# Substitutions in a minibinder against ribosomal protein uS17

The target is small ribosomal subunit protein uS17 from Chloroflexota.

Target sequence: MARKRRIGTVLSDINNKTIIVGVDWTQRDPVYGKSKKRITRFSASDINNSAKTGDRVIIEESKPISKTKKWRLIEIVEKSINYNMLDLPEDSD

Starting binder: GPNFPVDEVNDNNPEEAYRRYSEFLDEIRRYARTGPSLAELRILLRALVQILQRTQERDALFDRAIDLYIAVRRQIRALEARLAAENQ

This is the structural model for those sequences.
Amino acid sequence: MARKRRIGTVLSDINNKTIIVGVDWTQRDPVYGKSKKRITRFSASDINNSAKTGDRVIIEESKPISKTKKWRLIEIVEKSINYNMLDLPEDSD
Amino acid sequence: GPNFPVDEVNDNNPEEAYRRYSEFLDEIRRYARTGPSLAELRILLRALVQILQRTQERDALFDRAIDLYIAVRRQIRALEARLAAENQ
Repeated sequence: MARKRRIGTVLSDINNKTIIVGVDWTQRDPVYGKSKKRITRFSASDINNSAKTGDRVIIEESKPISKTKKWRLIEIVEKSINYNMLDLPEDSD
Repeated sequence: GPNFPVDEVNDNNPEEAYRRYSEFLDEIRRYARTGPSLAELRILLRALVQILQRTQERDALFDRAIDLYIAVRRQIRALEARLAAENQ
């Protein structure tokens, strides 16, 4: 069974072992070529509390552990630059 | 170095966009097999993130991009571990 995967940005990490991920997609208008941006929000399991707000992540559809949580975090693609409490770079230029 | 102009793809032509993304994925796969440097692998990874962002509604293409992303990320992790062991 192929499981769906999405890439998005963590919008919230306030709940234990749960993140809200905003997935951007673009609705195309083939007549005029105009586009509009839409965001879909997904609740995903983050068992290790690894992701923080602003991180870019990949989530994967899984068997429902609860009725409301069909997704789980599988990869942190990029940590947010604005979240840096531990390892500041020495090079400040 | 490698260059993948993903931002030049016209998503308003879906058949051509599919072809262009598929070609980029094939090129990235071939390049990844040549033993590229860490810097080159990071360029491949950035291109894959761009493709992922643009192909989320194209299930088969998105899945190919995800699989390749994971493979390239694994190569990066392995190379970083080797360099860390050698240096230090």

All structures and outcomes here are computed rather than measured, so read every effect on binding as a prediction.

## 1. Gln53Leu

Problem: What does Gln53Leu, in the binder's second helix, do to the starting design?

Solution: The modelled interface improves greatly, and this variant becomes the working design. Glutamine only grazes target Arg56, whereas leucine rests against both Arg56 and Ile7, although binder Gln56 loses its packing on Ile7. A nonpolar side chain probably suits the surface formed by isoleucine and the arginine's carbon chain.

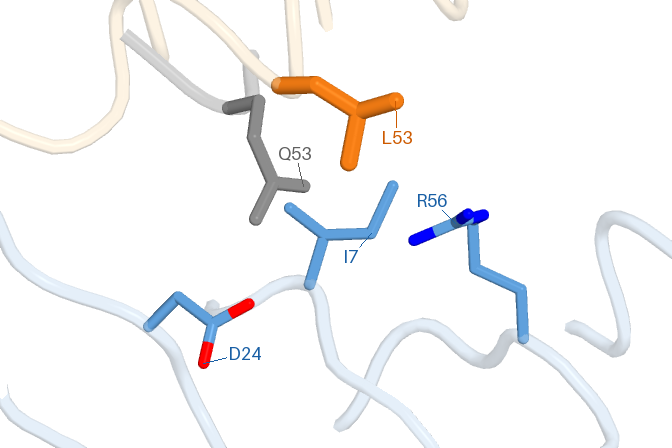
Gln53Leu, with the old side chain in gray, the new in orange, and target Ile7, Asp24 and Arg56 in blue. The close-ups each come from a single predicted structure, whose polar contacts are dashed; the text goes by what most predictions agree on, which may be fewer bonds.

## 2. Ile66Val/Glu80Arg

Problem: How does the third-helix pair Ile66Val/Glu80Arg fare?

Solution: It is predicted to strengthen binding, and both substitutions are kept. Valine retains isoleucine's contacts with target Arg5 and Ile58. Arg80 forms a salt bridge with target Asp91, where glutamate had no stable partner. Neither substitution can be credited alone.

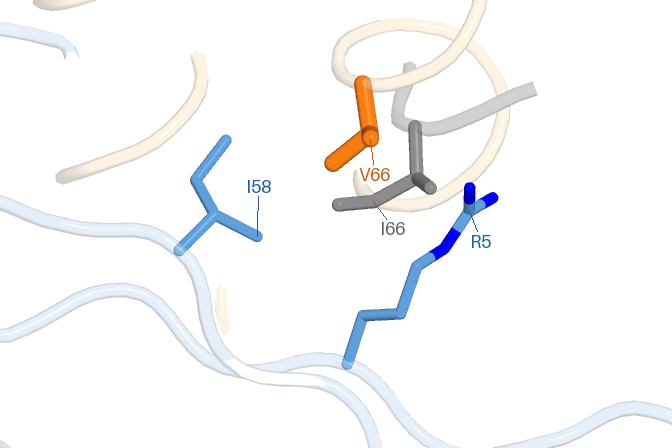
Ile66Val beside target Arg5 and Ile58.

## 3. Arg80Lys

Problem: Arg80Lys exchanges one positive side chain for another. What follows?

Solution: Predicted binding is essentially unchanged, and Arg80 stays. Lysine loses the packing and salt bridge with target Asp91, which suggests that this contact contributes little.

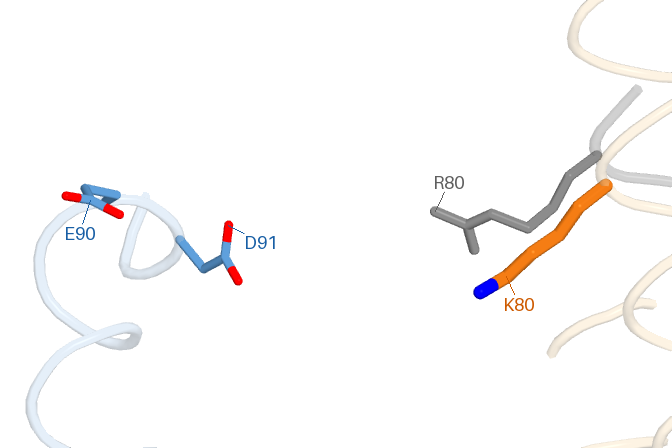
Arg80Lys with target Glu90 and Asp91.

## 4. Leu53Asp/Arg80Glu

Problem: What is the effect of introducing two acidic residues with Leu53Asp/Arg80Glu?

Solution: The modelled interface deteriorates. Asp53 forms a salt bridge with target Arg56 but gives up leucine's packing against it and Ile7, while Glu80 loses hold of target Asp91. The lost packing may outweigh the new charge pair, though this variant does not separate the substitutions.

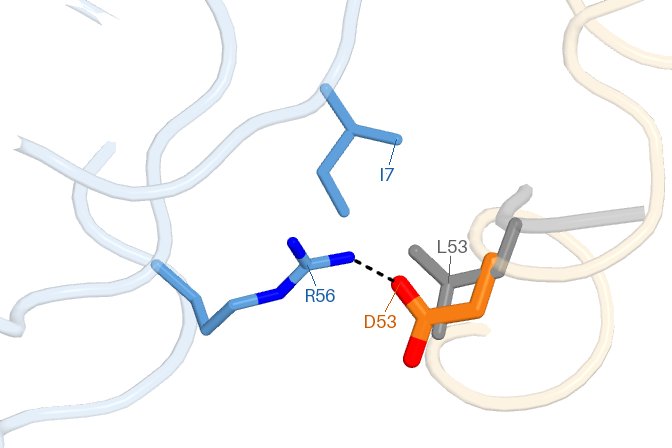
Leu53Asp with target Ile7 and Arg56.

## 5. Val66Asp

Problem: Val66Asp places a negative charge near target Arg5. How does the interface respond?

Solution: Binding is predicted to weaken sharply. Aspartate pairs with Arg5 but leaves target Ile58. The binder shifts, and its Asp63 and Asp67 lose their own salt bridges to Arg5. The added acid seems to compete for an occupied partner while sacrificing nonpolar contact.

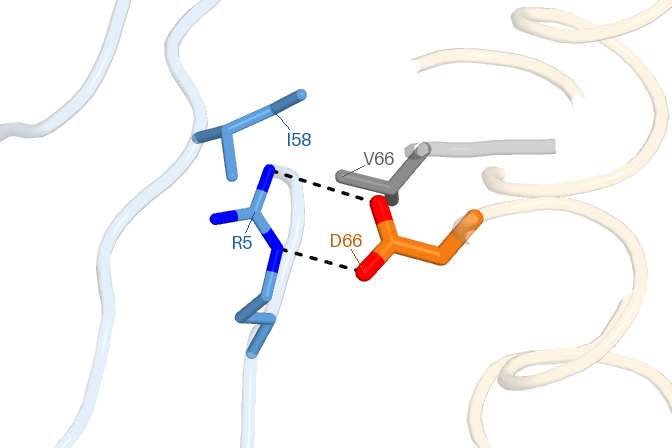
Val66Asp near target Arg5 and Ile58.

## 6. Leu52Ile

Problem: What happens with the isomeric substitution Leu52Ile in the second helix?

Solution: It is predicted to weaken binding. Both side chains lie against target Ile7, so the contacts do not explain the difference.

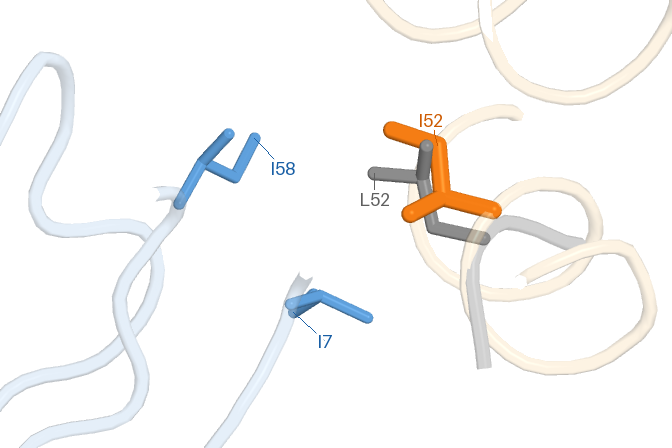
Leu52Ile beside target Ile7 and Ile58.

## 7. Tyr69Lys/Arg80Asn

Problem: How does Tyr69Lys/Arg80Asn, in the third helix, compare with the working design?

Solution: The modelled interface deteriorates severely. Lys69 trades tyrosine's packing against target Glu75 and Val77 for a salt bridge to Glu75, and Asn80 loses contact with target Asp91. The binder moves, and its Leu52, Leu53 and Gln56 all lose interactions with target Ile7. The aromatic ring may help seat the binder, but its role is not isolated here.

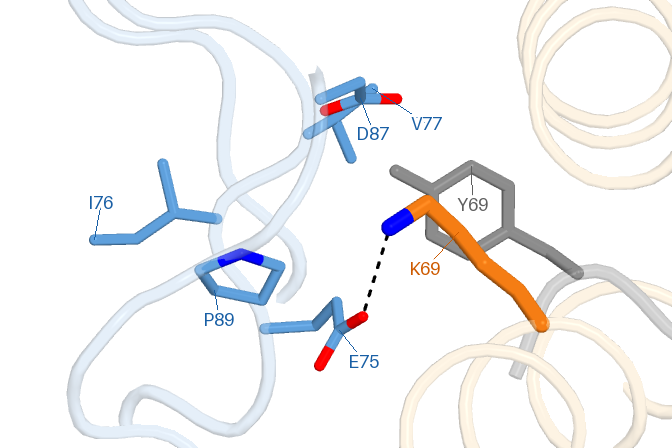
Tyr69Lys with target residues including Glu75, Ile76 and Val77.

## 8. Leu52Ala

Problem: Leu52Ala trims the side chain to a methyl group. What is the result?

Solution: The modelled interface improves, and Ala52 joins the working design. Alanine only brushes target Ile7, and binder Arg73 loses a hydrogen bond to the backbone of target Ile76, so the contacts offer no clear reason. Perhaps a small residue fits more easily in limited space.

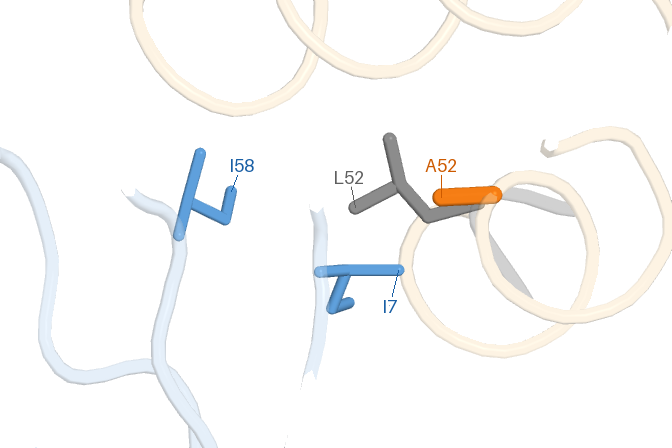
Leu52Ala with target Ile7 and Ile58.

## 9. Val49Tyr

Problem: What does Val49Tyr do by adding an aromatic ring to the second helix?

Solution: A large weakening of binding is predicted. Tyrosine keeps valine's contact with target Val77, reaches Ile7, and packs against and hydrogen-bonds to Arg56. However, the binder shifts and its Leu53 comes off Arg56, suggesting that the ring crowds a useful neighbor.

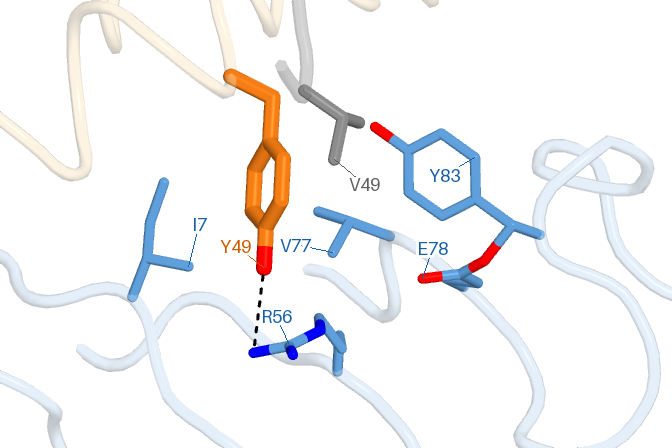
Val49Tyr among target Ile7, Arg56, Val77, Glu78 and Tyr83.

## 10. Val66Trp

Problem: How does the working design respond to Val66Trp?

Solution: Its modelled interface deteriorates. Tryptophan retains contact with target Arg5 and Ile58 and adds Glu75, but the binder is displaced, breaking the salt bridges from its Asp63 and Asp67 to Arg5. The ring is probably too bulky for this site.

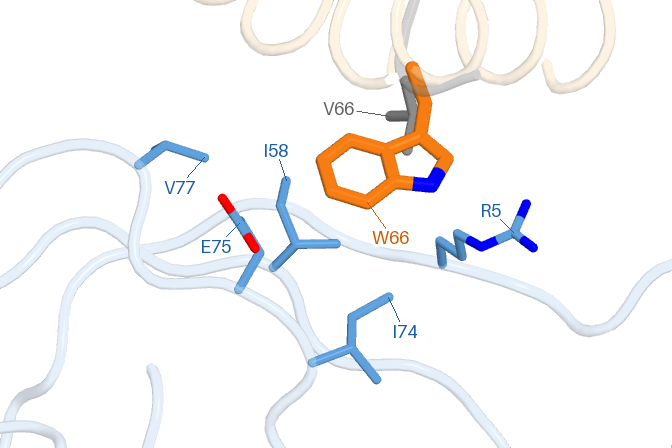
Val66Trp with target Arg5, Ile58, Ile74, Glu75 and Val77.

## 11. Phe62Asp

Problem: Phe62Asp swaps a third-helix ring for an acid. What is the effect?

Solution: It is predicted to weaken binding greatly. Phenylalanine lies across target Arg5, Arg6 and Ile7, whereas the aspartate variant cannot be placed reliably on the target. Even beside arginines, a negative charge apparently cannot replace that broad packing surface.

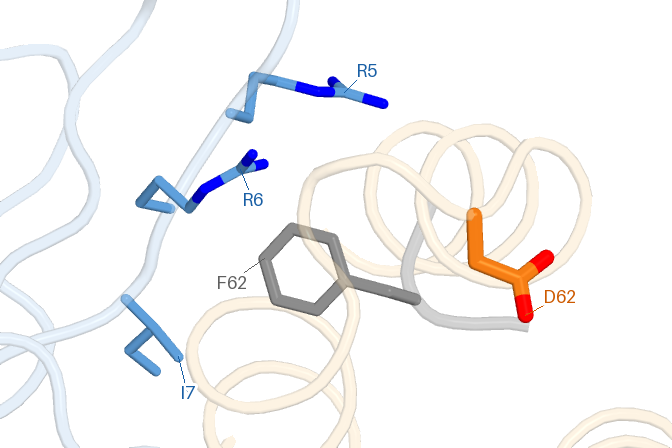
Phe62Asp laid onto the earlier design's pose, with target Arg5, Arg6 and Ile7.

## 12. Arg73Val

Problem: Farther along the third helix, what comes of Arg73Val?

Solution: Predicted binding weakens. Arginine forms salt bridges with target Glu75 and Asp93, while valine makes no lasting contact. This acidic region seems to call for reach and positive charge, and valine has neither.

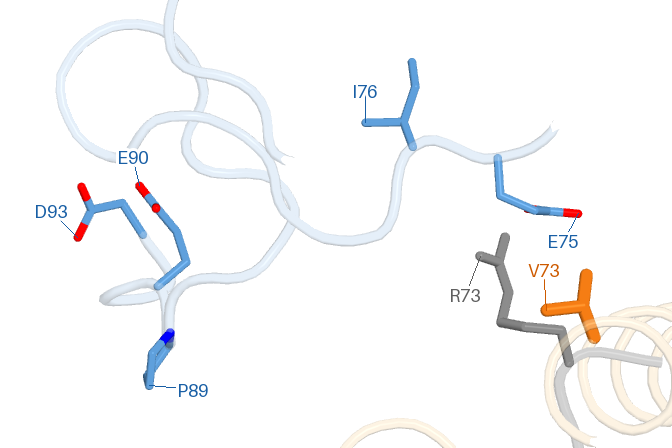
Arg73Val with target residues including Glu75, Glu90 and Asp93.

## 13. Ile76His

Problem: What changes with Ile76His in the binder's third helix?

Solution: Binding is predicted to strengthen, so His76 is carried forward. Where isoleucine had no regular partner, histidine nestles against target Leu88 and Glu90 and hydrogen-bonds to Glu90. Binder Arg42 also gains salt bridges to target Asp87 and Asp91 and a hydrogen bond to the Leu86 backbone. The polar ring may help settle the target's acidic C-terminal stretch against the binder.

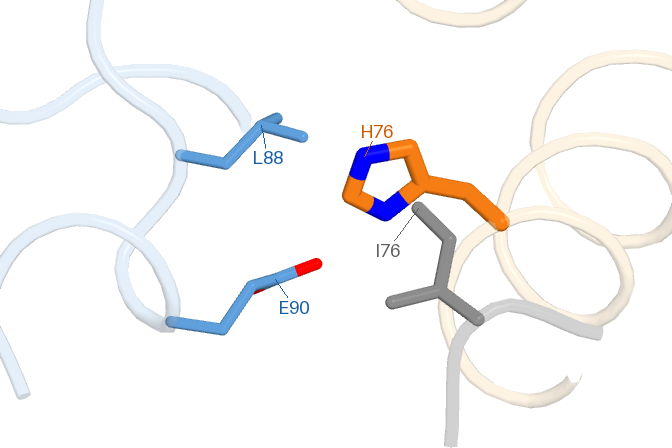
Ile76His beside target Leu88 and Glu90.

## 14. Ile70Leu

Problem: How does Ile70Leu, in the same helix, affect the working design?

Solution: The modelled interface holds about level, and Ile70 remains. Isoleucine skims target Arg5, Ile74 and Glu75. Leucine sits more firmly against Glu75, and binder Tyr69 picks up target Ile58, but these added contacts bring no evident benefit.

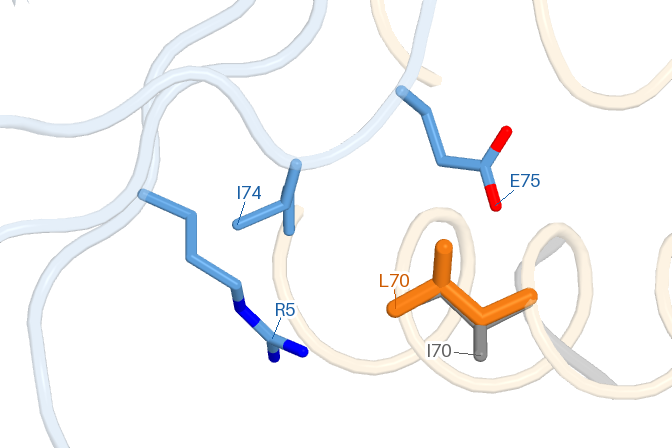
Ile70Leu near target Arg5, Ile74 and Glu75.

## 15. Arg42Met

Problem: Arg42Met puts a long, neutral side chain in the second helix. How does it fare?

Solution: The modelled interface deteriorates drastically. Arginine ties together target Asp87, Asp91 and the Leu86 backbone, and with methionine no dependable binding arrangement emerges. Length alone appears insufficient without arginine's charge and hydrogen-bond donors.

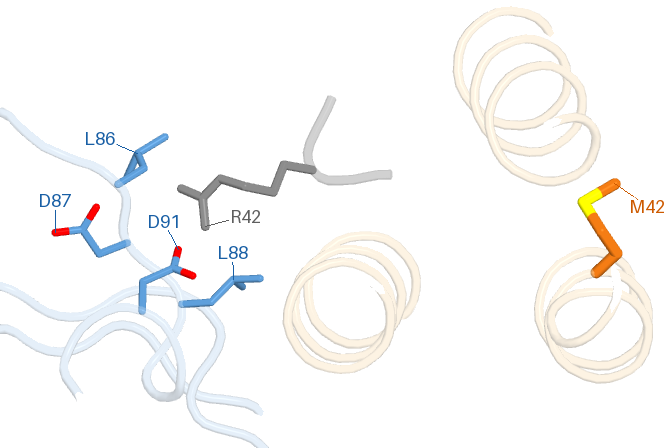
Arg42Met laid onto the earlier design's pose, with target Leu86, Asp87, Leu88 and Asp91.

## 16. Ala52Gln

Problem: What results from the longer, polar side chain of Ala52Gln?

Solution: Binding is predicted to weaken a great deal. Like alanine in the working design, glutamine contacts target Ile7, and it adds a hydrogen bond to that residue's backbone. Yet the binder repositions, and its Arg42 loses target Leu86, Asp87 and Asp91. This again suggests little room at position 52.

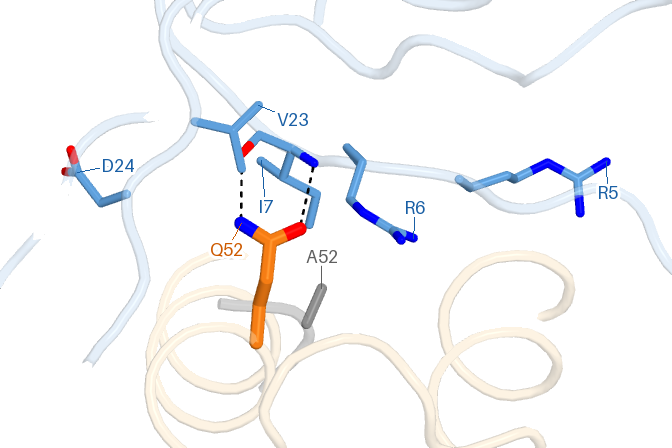
Ala52Gln, with the old binder laid onto the new pose, near target Arg5, Arg6, Ile7, Val23 and Asp24.

## 17. Phe62Ala

Problem: How does Phe62Ala compare with the working design?

Solution: The modelled interface deteriorates. Phenylalanine's packing across target Arg5, Arg6 and Ile7 shrinks to a faint touch on Arg6. Binder Gln56 gains target Val23 and Asp24, but binder Arg42 releases target Leu86 and Asp87. With aspartate also unfavorable here, the ring's broad surface probably matters.

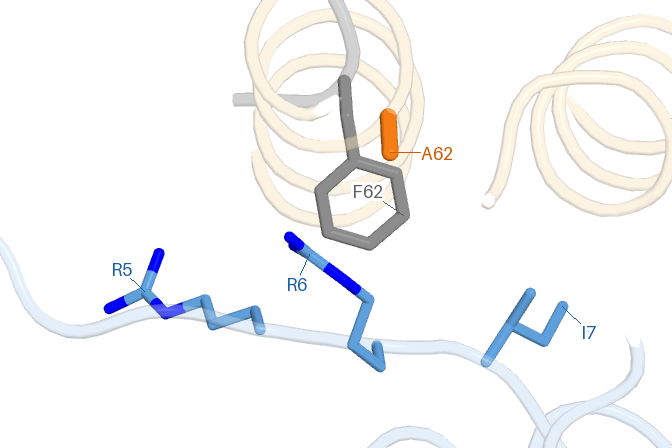
Phe62Ala with target Arg5, Arg6 and Ile7.

## The final design and what the target wants

The best design is variant 13, which carries Leu52Ala/Gln53Leu/Ile66Val/Ile76His/Glu80Arg and is predicted to bind much more strongly than the start.

Final binder: GPNFPVDEVNDNNPEEAYRRYSEFLDEIRRYARTGPSLAELRILLRALVQIALRTQERDALFDRAVDLYIAVRRQHRALRARLAAENQ

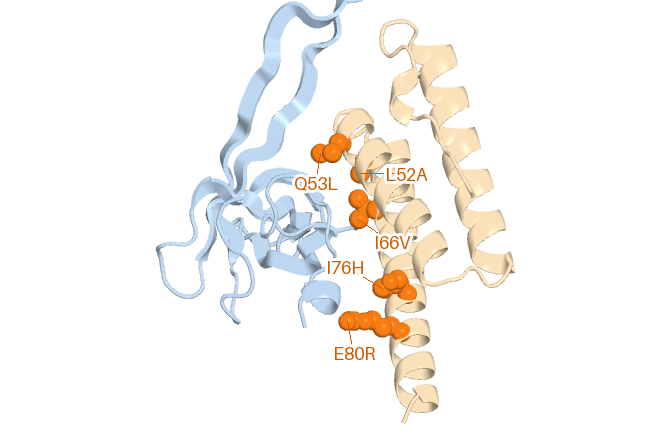
The final complex, with the target in pale blue, the binder in pale orange and side chains that differ from the start as orange spheres.

Against the target's strands, the predictions favor nonpolar side chains of the appropriate size. Binder Leu53 covers target Ile7 and Arg56, binder Phe62 spans target Arg5 through Ile7, and binder Val66 meets target Arg5 and Ile58. Compact residues are preferred at binder positions 49 and 52. Binder Tyr69 over target Glu75 and Val77 also looks worth keeping, though it is changed only as part of a pair.

Around that packing, the predictions favor complementary polar groups. Binder Asp63 and Asp67 pair with target Arg5, and binder Arg73 and Arg77 with target Glu75. Binder Arg42 and His76 hold the target's acidic C-terminal stretch, while position 80 accepts lysine about as well as arginine.

The predictions disfavor bulk at binder positions 49, 52 and 66, acids in place of the nonpolar contacts, and nonpolar replacements for Arg42 or Arg73. In these models, a new salt bridge or hydrogen bond does not pay when it comes with a shift that breaks the binder's existing contacts.